# Nanobody variants against a Hyphomicrobiales PIN domain protein

The target is a PIN domain-containing protein from Hyphomicrobiales.

Target sequence: MRLLLDTHVAIWTLTAPSRVAPHVFESIGDADNTVLVSAVAVWEIAIKHRLGRPDGPPFSGNEAIGHFQTAGFSLLDVTAGHAAMVERLPPIHADPFDRLMLAQAIMENLQLVTYDRHLARYDVALLTWS

Starting nanobody, numbered sequentially along the chain: QVQLVESGGGLVQAGGSLRLSCAVSGRIFSRLNMGWFRQAPGKEREFVATIRWGGDDTLYADSVKGRFTISRDTAKNMVFLQMNSLKIEDTALYYCAVARTFLISLLTRPEYYAYWGQGTQVTVSS

Here is the predicted structure of the unmutated complex.
């Protein structure tokens, strides 16, 4: 399987694994699966870490890159085609990070790993447990 | 479903050696670590060593560095702990477990491990 982790799942697999359902965590741990983290997720981490809120990421964007690579995850670049695809998504919600990762998942034929069951309203393959 | 069975414990004189084995029933995922922990009477469960199942990355507690070696055999589905230059303070019940984290700084914490075996006793005498 080819999995794209959303930002929350990517952080939780590192710092709060009990928040990820056992069958989802096992899929992420299985090296037969390709696990991808988008540059969009790194960008969201960098923004939220700089804000310094108590519930924000506990590491910088650069530290996050190192952690993801050490875990054996691959980084997924954002292309102009990914960005343009966002316009074609139905106007279901407004979160620009989610919408860009959804576009990537659709275009690259990835299964999006998320806790947000409302993303099932998009025509995208999901792995969720909510 | 993963089940772990430790073996190879026993009584040994200080300065001696033992090799512990952990037989794994079920699938271990290549991105995850396998760890050894120990618990002496009246003490908390303490980290000993961890190894990535799909690689050679290892981490050791300071108290065992240079004396203990963790290894694994993926073909036999086993993890090992070679314990050399044993000291009386190494006396404990030794457990193996599967890590439930990808973050290196958490690999020393037993709350981030699951599927614990029942343990094998190591007793070091003077």
């Amino acid at each position: 399987m080819r999995l794209l982790l959303d930002t929350h799942v990517a952080i939780w697999t590192l710092t709060a694994p009990s928040r990820v359902a056992p069958h989802v965590f096992e899929s992420i741990g299985d090296a037969d699966n390709t696990v991808l983290v988008s540059a969009v997720a790194v960008w969201e981490i960098a923004i939220k870490h700089r804000l310094g809120r108590p519930d924000g990421p506990p590491f910088s964007g650069n530290e996050a890159i190192g952690h993801f690579q050490t875990a054996g995850f691959s980084l997924l670049d954002v292309t102009a085609g990914h960005a343009a695809m966002v316009e074609r998504l139905p106007p279901i919600h407004a979160d620009p990070f989610d919408r860009l990762m959804l576009a990537q998942a659709i275009m690259e034929n990835l299964q999006l790993v998320t806790y947000d069951r409302h993303l099932a309203r998009y025509d995208v393959a999901l792995l969720t447990w909510s | 479903q993963v089940q772990l069975v430790e073996s190879g414990g026993g009584l040994v004189q200080a300065g001696g050696s033992l090799r512990l084995s952990c037989a794994v029933s079920g699938r271990i995922f290549s991105r995850l670590n396998m760890g050894w922990f120990r618990q002496a009477p009246g003490k908390e469960r303490e980290f000993v060593a961890t190894i990535r199942w799909g690689g050679d990355d290892t981490l050791y507690a300071d108290s065992v560095k240079g004396r203990f070696t963790i290894s694994r055999d993926t073909a036999k589905n086993m993890v090992f702990l070679q314990m050399n230059s044993l000291k009386i303070e190494d006396t404990a019940l030794y457990y193996c477990a599967v890590a439930r984290t990808f973050l290196i700084s958490l690999l020393t914490r037993p709350e981030y491990y699951a599927y614990w075996g029942q343990g094998t006793q190591v007793t070091v005498s003077s």

All structures and outcomes here are computed predictions, and none rests on a binding measurement.

## Mutant 1: arginine 31 to proline

Binder Arg31, in CDR1, hydrogen-bonds to the backbone of target Ile28, Asp30, Asn33 and Gly72. It also pairs backbone to backbone with Gly29 and lies against Val35 and Phe73. With proline here the design ranks worse, and the starting sequence remains the baseline. The mutant has no reliable placement on the target, probably because proline lacks both arginine's hydrogen-bonding tip and a backbone NH.

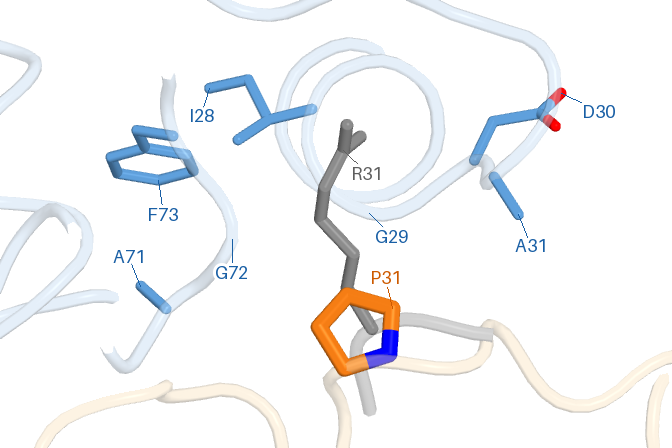
Arginine 31 to proline near target Ile28, Gly29, Asp30 and Gly72, with the old side chain gray, the new one orange and target residues blue. The close-ups each come from a single predicted structure, whose polar contacts are dashed; the text goes by what most predictions agree on, which may be fewer bonds.

## Mutant 2: leucine 103 to valine

In the binder's CDR3, Leu103 rests against the target's helical residues Leu14 and His67. Predicted binding is weaker with valine, and the swap is dropped. The complex becomes uncertain. Valine is shorter and branches at the beta carbon, right beside the backbone, so it may fit this space poorly.

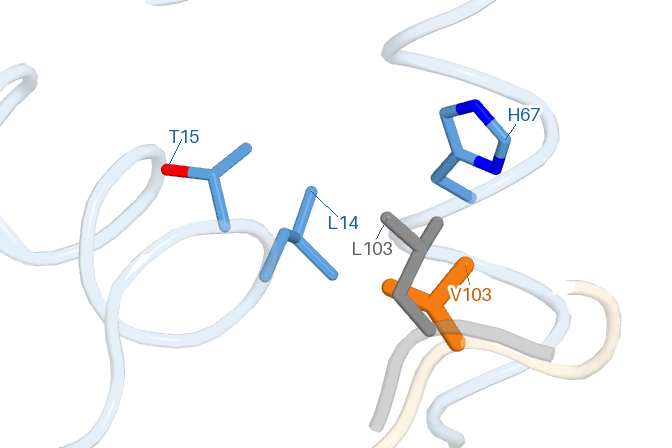
Leucine 103 to valine, with target Leu14, Thr15 and His67.

## Mutant 3: isoleucine 28 to threonine and alanine 99 to serine

Neither binder Ile28 in CDR1 nor Ala99 in CDR3 keeps steady contact with the target. The double mutant ranks worse and is set aside. It yields no dependable bound structure, which the contacts do not explain. Either added hydroxyl might disturb the packing that supports the loops.

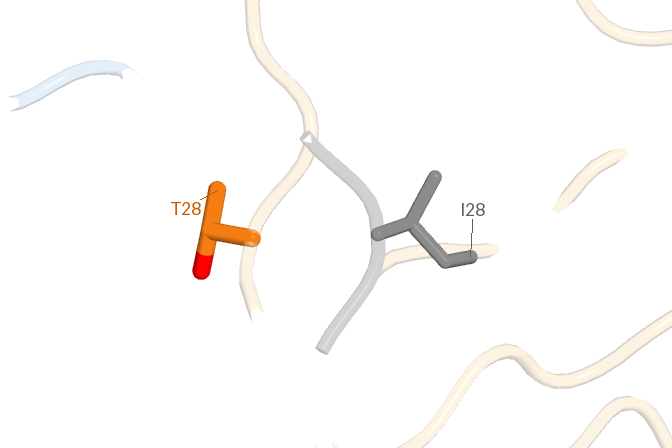
Isoleucine 28 to threonine, with no target residue near enough to draw.

## Mutant 4: leucine 32 to methionine

Binder Leu32, in CDR1, leans on the ring of target Phe25. The modelled interaction gets much stronger, making this mutant the baseline. Met32 still meets Phe25, and backbone-to-backbone hydrogen bonds appear elsewhere, joining binder Ser30 to target Gly29 and binder Phe102 to target Thr13. The flexible, unbranched methionine may let both loops settle closer while keeping a hydrophobic contact.

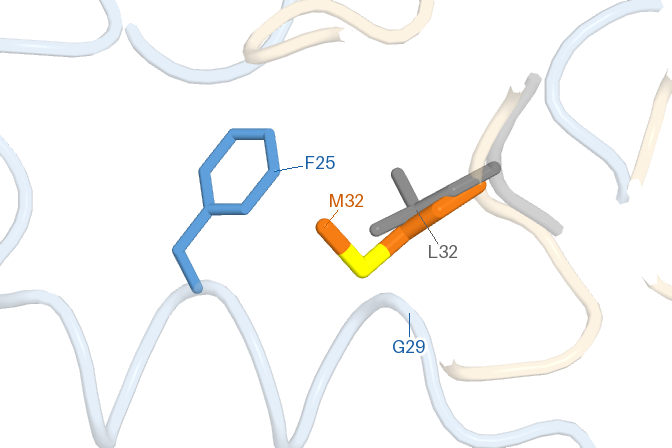
Leucine 32 to methionine, beside target Phe25 and Gly29.

## Mutant 5: arginine 27 to tyrosine and leucine 103 to phenylalanine

Binder Arg27, in CDR1, forms a salt bridge with target Asp30, while Leu103 touches target Leu14 and His67. Together the swaps are predicted to diminish binding sharply, and neither is kept. No convincing complex emerges. Tyrosine removes a positive charge and phenylalanine adds a bulky ring, so either could be responsible.

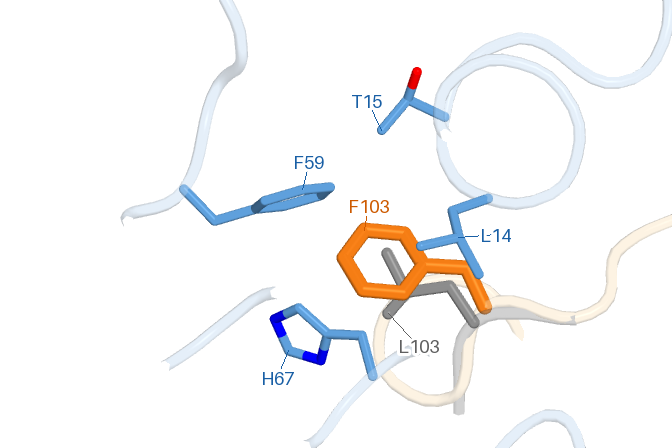
Leucine 103 to phenylalanine, among target Leu14, Thr15, Phe59 and His67.

## Mutant 6: serine 30 to threonine

The backbone of binder Ser30 hydrogen-bonds to that of target Gly29. Threonine ranks far worse, so serine stays. The nanobody's position on the target is now unresolved. Although the hydroxyl survives, the extra methyl group may crowd a spot where the two backbones come close.

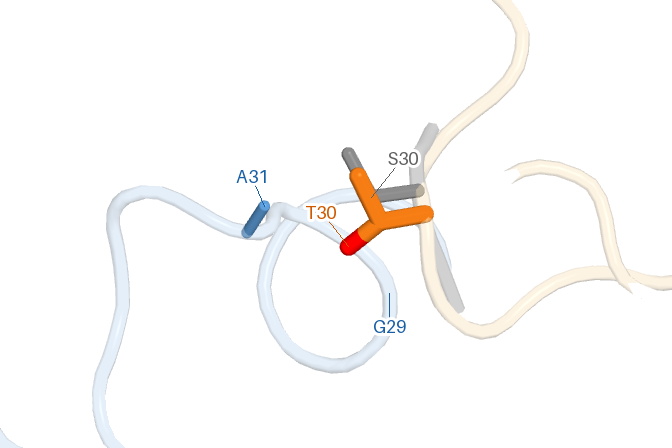
Serine 30 to threonine, next to target Gly29 and Ala31.

## Mutant 7: phenylalanine 102 to tyrosine

Binder Phe102, in CDR3, sits among target Thr13, Phe25, Ile28, Gly29, Ala71 and Phe73, and its backbone bonds to that of Thr13. Predicted binding is stronger with tyrosine, which joins Met32 in the baseline.

Tyr102 keeps these contacts except Ala71 and adds hydrogen bonds to the backbone of target Phe25 and Gly29. Binder Arg31 also comes to rest against target Gly72. The pocket seems to suit a ring that fills its hydrophobic interior and offers a hydroxyl to the helix backbone.

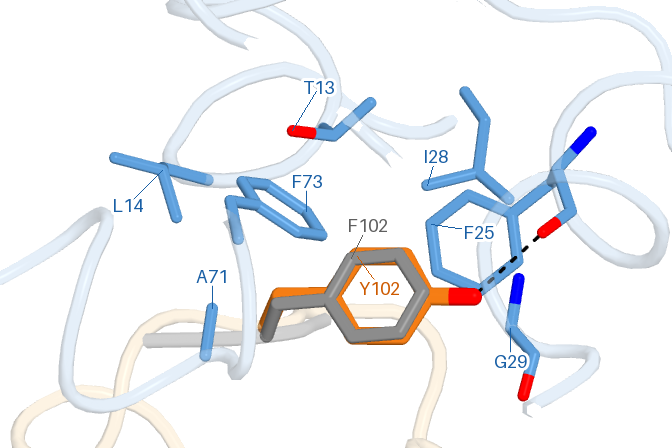
Phenylalanine 102 to tyrosine, surrounded by target Thr13, Phe25, Ile28, Gly29, Ala71 and Phe73.

## Mutant 8: arginine 31 to lysine and leucine 106 to phenylalanine

Binder Arg31 holds its hydrogen-bond network with the target backbone, whereas Leu106 in CDR3 only grazes target Leu14 and Thr15. The modelled interaction gets much weaker, and both swaps are discarded. The mutant cannot be placed with confidence. Lysine keeps the charge but probably cannot span the same acceptors as arginine's broad guanidinium group, though the new ring at 106 could also be at fault.

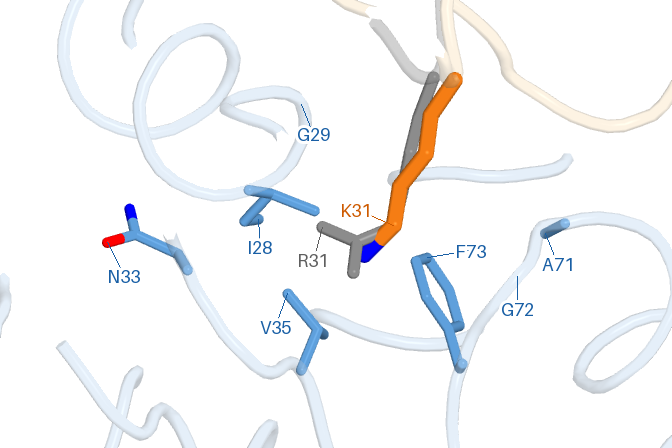
Arginine 31 to lysine, with target Ile28, Gly29, Asn33, Val35, Gly72 and Phe73.

## Mutant 9: leucine 103 to isoleucine

Binder Leu103 still contacts target Leu14 and His67. Its isomer ranks far worse, leaving the baseline unchanged. No trustworthy bound arrangement is found. Since size and hydrophobicity barely change, shape is the likely cause: isoleucine, like valine, branches at the beta carbon.

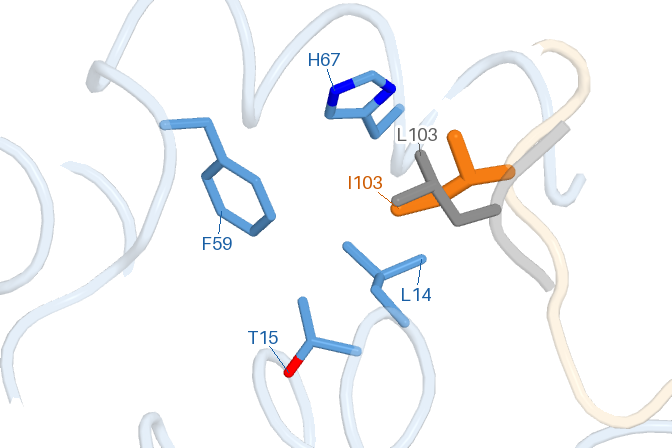
Leucine 103 to isoleucine, near target Leu14, Thr15, Phe59 and His67.

## Mutant 10: arginine 27 to leucine

Binder Arg27 pairs with the carboxylate of Asp30 in a target loop. Leucine is predicted to diminish binding greatly and is not carried forward. The binding mode becomes unclear. Like tyrosine before it, leucine cannot form the salt bridge, and this lone swap suggests that a positive charge here matters.

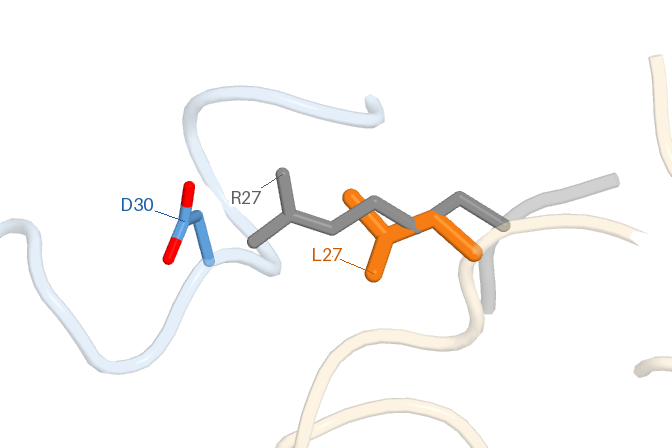
Arginine 27 to leucine, opposite target Asp30.

## Mutant 11: phenylalanine 29 to tyrosine and leucine 103 to glutamine

Binder Phe29, in CDR1, lies across target Glu26, Gly29 and Asp30, and Leu103 meets target Leu14 and His67. This pair is predicted to boost binding, and both swaps enter the baseline.

Tyr29 and Gln103 keep their predecessors' partners. Elsewhere, binder Leu106 and Tyr112 settle against target Thr15, and Tyr112 hydrogen-bonds to its backbone. Tyrosine may suit the polar, acidic surface, while glutamine offers reach without beta branching. Neither swap is tested alone, so the gain belongs to the pair.

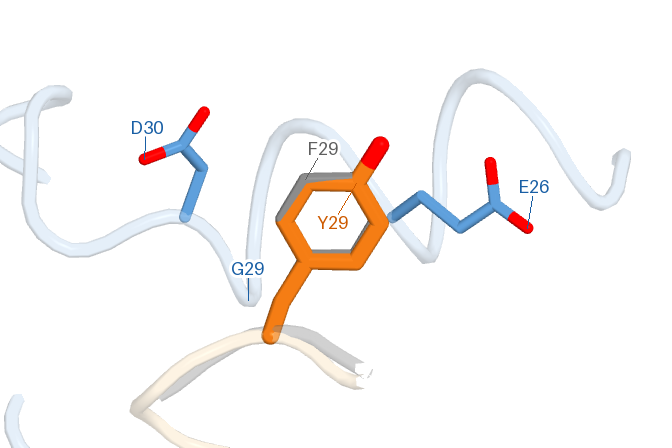
Phenylalanine 29 to tyrosine, against target Glu26, Gly29 and Asp30.

## Mutant 12: serine 30 to asparagine and threonine 101 to valine

Binder Ser30 bonds backbone to backbone with target Gly29 and touches Ala31. In CDR3, Thr101 hydrogen-bonds to the backbone of target Leu14. Predicted binding is far weaker, and the baseline stands. The complex is poorly defined. Asparagine may crowd position 30, as threonine seemed to, and valine lacks the hydroxyl of Thr101, but their effects cannot be separated.

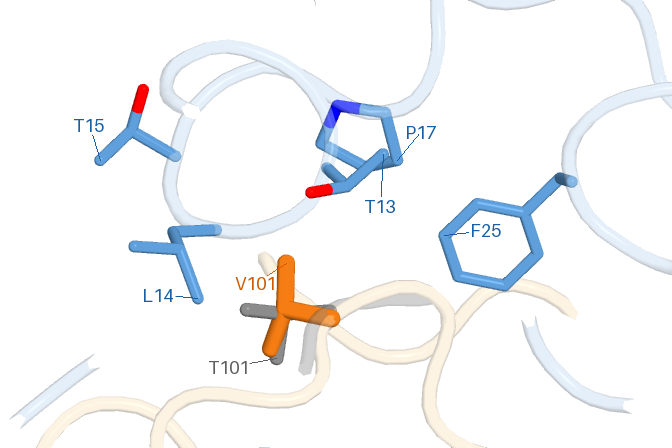
Threonine 101 to valine, with target Thr13, Leu14, Thr15, Pro17 and Phe25.

## Mutant 13: glutamine 103 to threonine

Binder Gln103 lies against target Leu14 and His67. With threonine the modelled interaction weakens greatly, so glutamine is retained. The nanobody has no well-supported position on the target. Valine, isoleucine and threonine differ in polarity but share beta branching, which points to that shape as the problem.

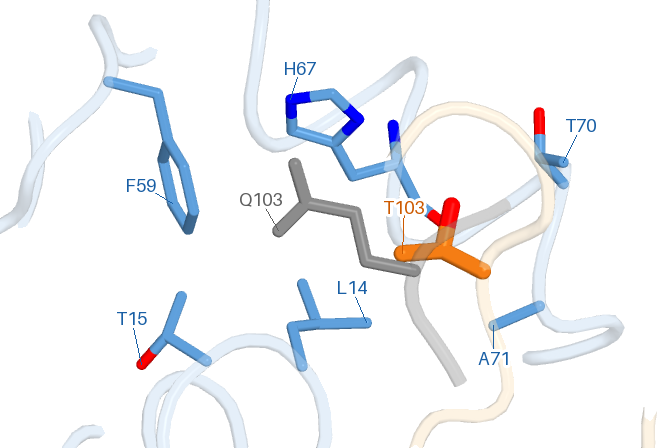
Glutamine 103 to threonine, near target Leu14, Thr15, His67, Thr70 and Ala71.

## Mutant 14: tyrosine 29 to arginine and threonine 101 to histidine

Binder Tyr29 covers target Glu26, Gly29 and Asp30, and Thr101 bonds to the backbone of target Leu14. The combination ranks far worse and is abandoned. Its bound structure is too uncertain to interpret. Despite the nearby acids, arginine may be a poor substitute for an aromatic ring, or histidine may be too large for position 101.

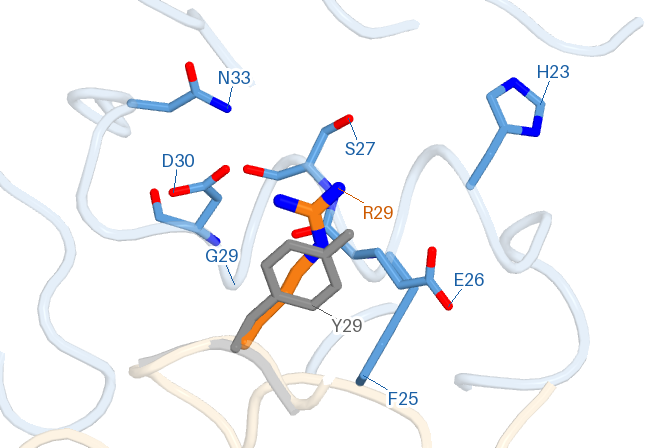
Tyrosine 29 to arginine, laid onto the earlier design's pose near target Glu26, Gly29 and Asp30.

## Mutant 15: leucine 106 to tyrosine

Binder Leu106 rests on target Thr15. Tyrosine makes predicted binding much weaker, and leucine stays. Tyr106 touches both Leu14 and Thr15 of the target, so lost contact at this position does not explain the result. A large ring might strain CDR3, which would also fit the earlier mutant containing Phe106.

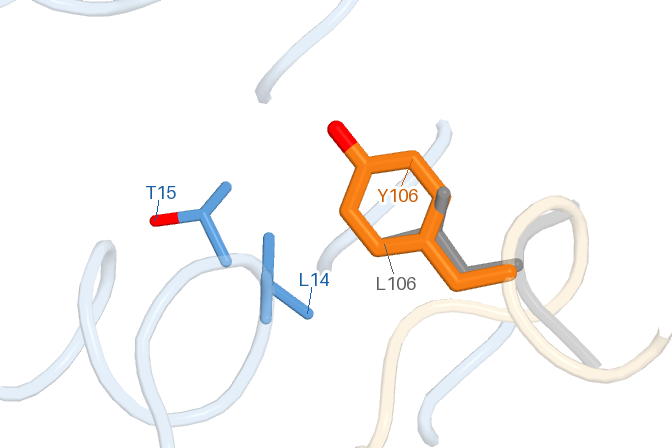
Leucine 106 to tyrosine, beside target Leu14 and Thr15.

## Mutant 16: arginine 100 to phenylalanine

Binder Arg100, in CDR3, lies along target Pro17 and Phe25 and hydrogen-bonds to the Pro17 backbone. The swap is predicted to diminish binding severely and is rejected. No clear binding mode remains. Phenylalanine offers hydrophobic surface but probably cannot replace arginine's combination of flexible reach and hydrogen bonding.

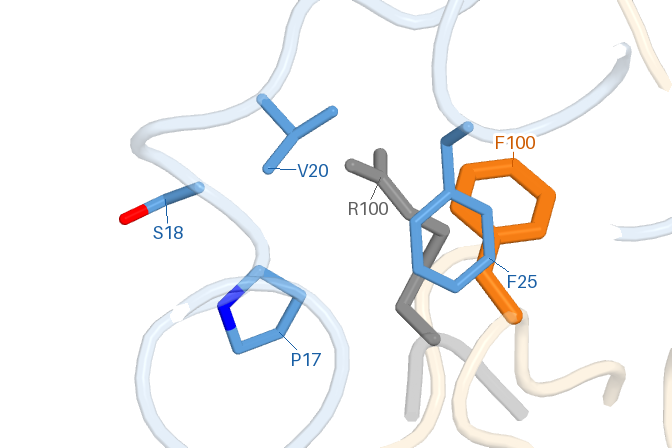
Arginine 100 to phenylalanine, laid onto the earlier design's pose with target Pro17, Ser18, Val20 and Phe25.

## The final design

Mutant 11 is the best overall. It carries phenylalanine 29 to tyrosine, leucine 32 to methionine, phenylalanine 102 to tyrosine and leucine 103 to glutamine. It ranks far better than the starting nanobody, and its interface is predicted with confidence.

Final sequence: QVQLVESGGGLVQAGGSLRLSCAVSGRIYSRMNMGWFRQAPGKEREFVATIRWGGDDTLYADSVKGRFTISRDTAKNMVFLQMNSLKIEDTALYYCAVARTYQISLLTRPEYYAYWGQGTQVTVSS

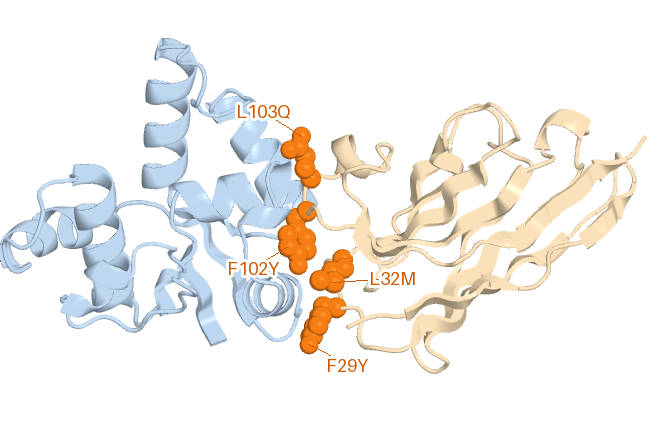
The whole final complex, with the target pale blue, the binder pale orange and side chains that differ from the start as orange spheres.

## What this target wants from a binder

The predictions favor hydrogen bonds to the target's backbone, supported by close packing. Binder Tyr102 does both in the pocket around target Phe25, Ile28 and Phe73, while Arg31 engages the backbone around Ile28 to Asn33 and at Gly72. Arg100 and Thr101 bond to the backbone of target Pro17 and Leu14, respectively. Around this core, binder Arg52 and Ile104 meet target Thr70, and Tyr112 meets Thr15 and Pro17, though none of these binder positions is varied.

In CDR1, the models prefer a small serine at 30, methionine at 32 and arginine at 27, although the contacts of the last two are not evident in the final interface. An aromatic ring at 29 and leucine or glutamine at 103 fit well, with Tyr29 and Gln103 favored as a pair.

The predictions argue against beta branching at 103, enlarging Ser30, a large ring at 106, and replacing the arginines at 27, 31 or 100. Keeping Thr101 also looks prudent, though it is only changed alongside other swaps. Even near-identical side chains, such as isoleucine for leucine or threonine for serine, can greatly weaken predicted binding here.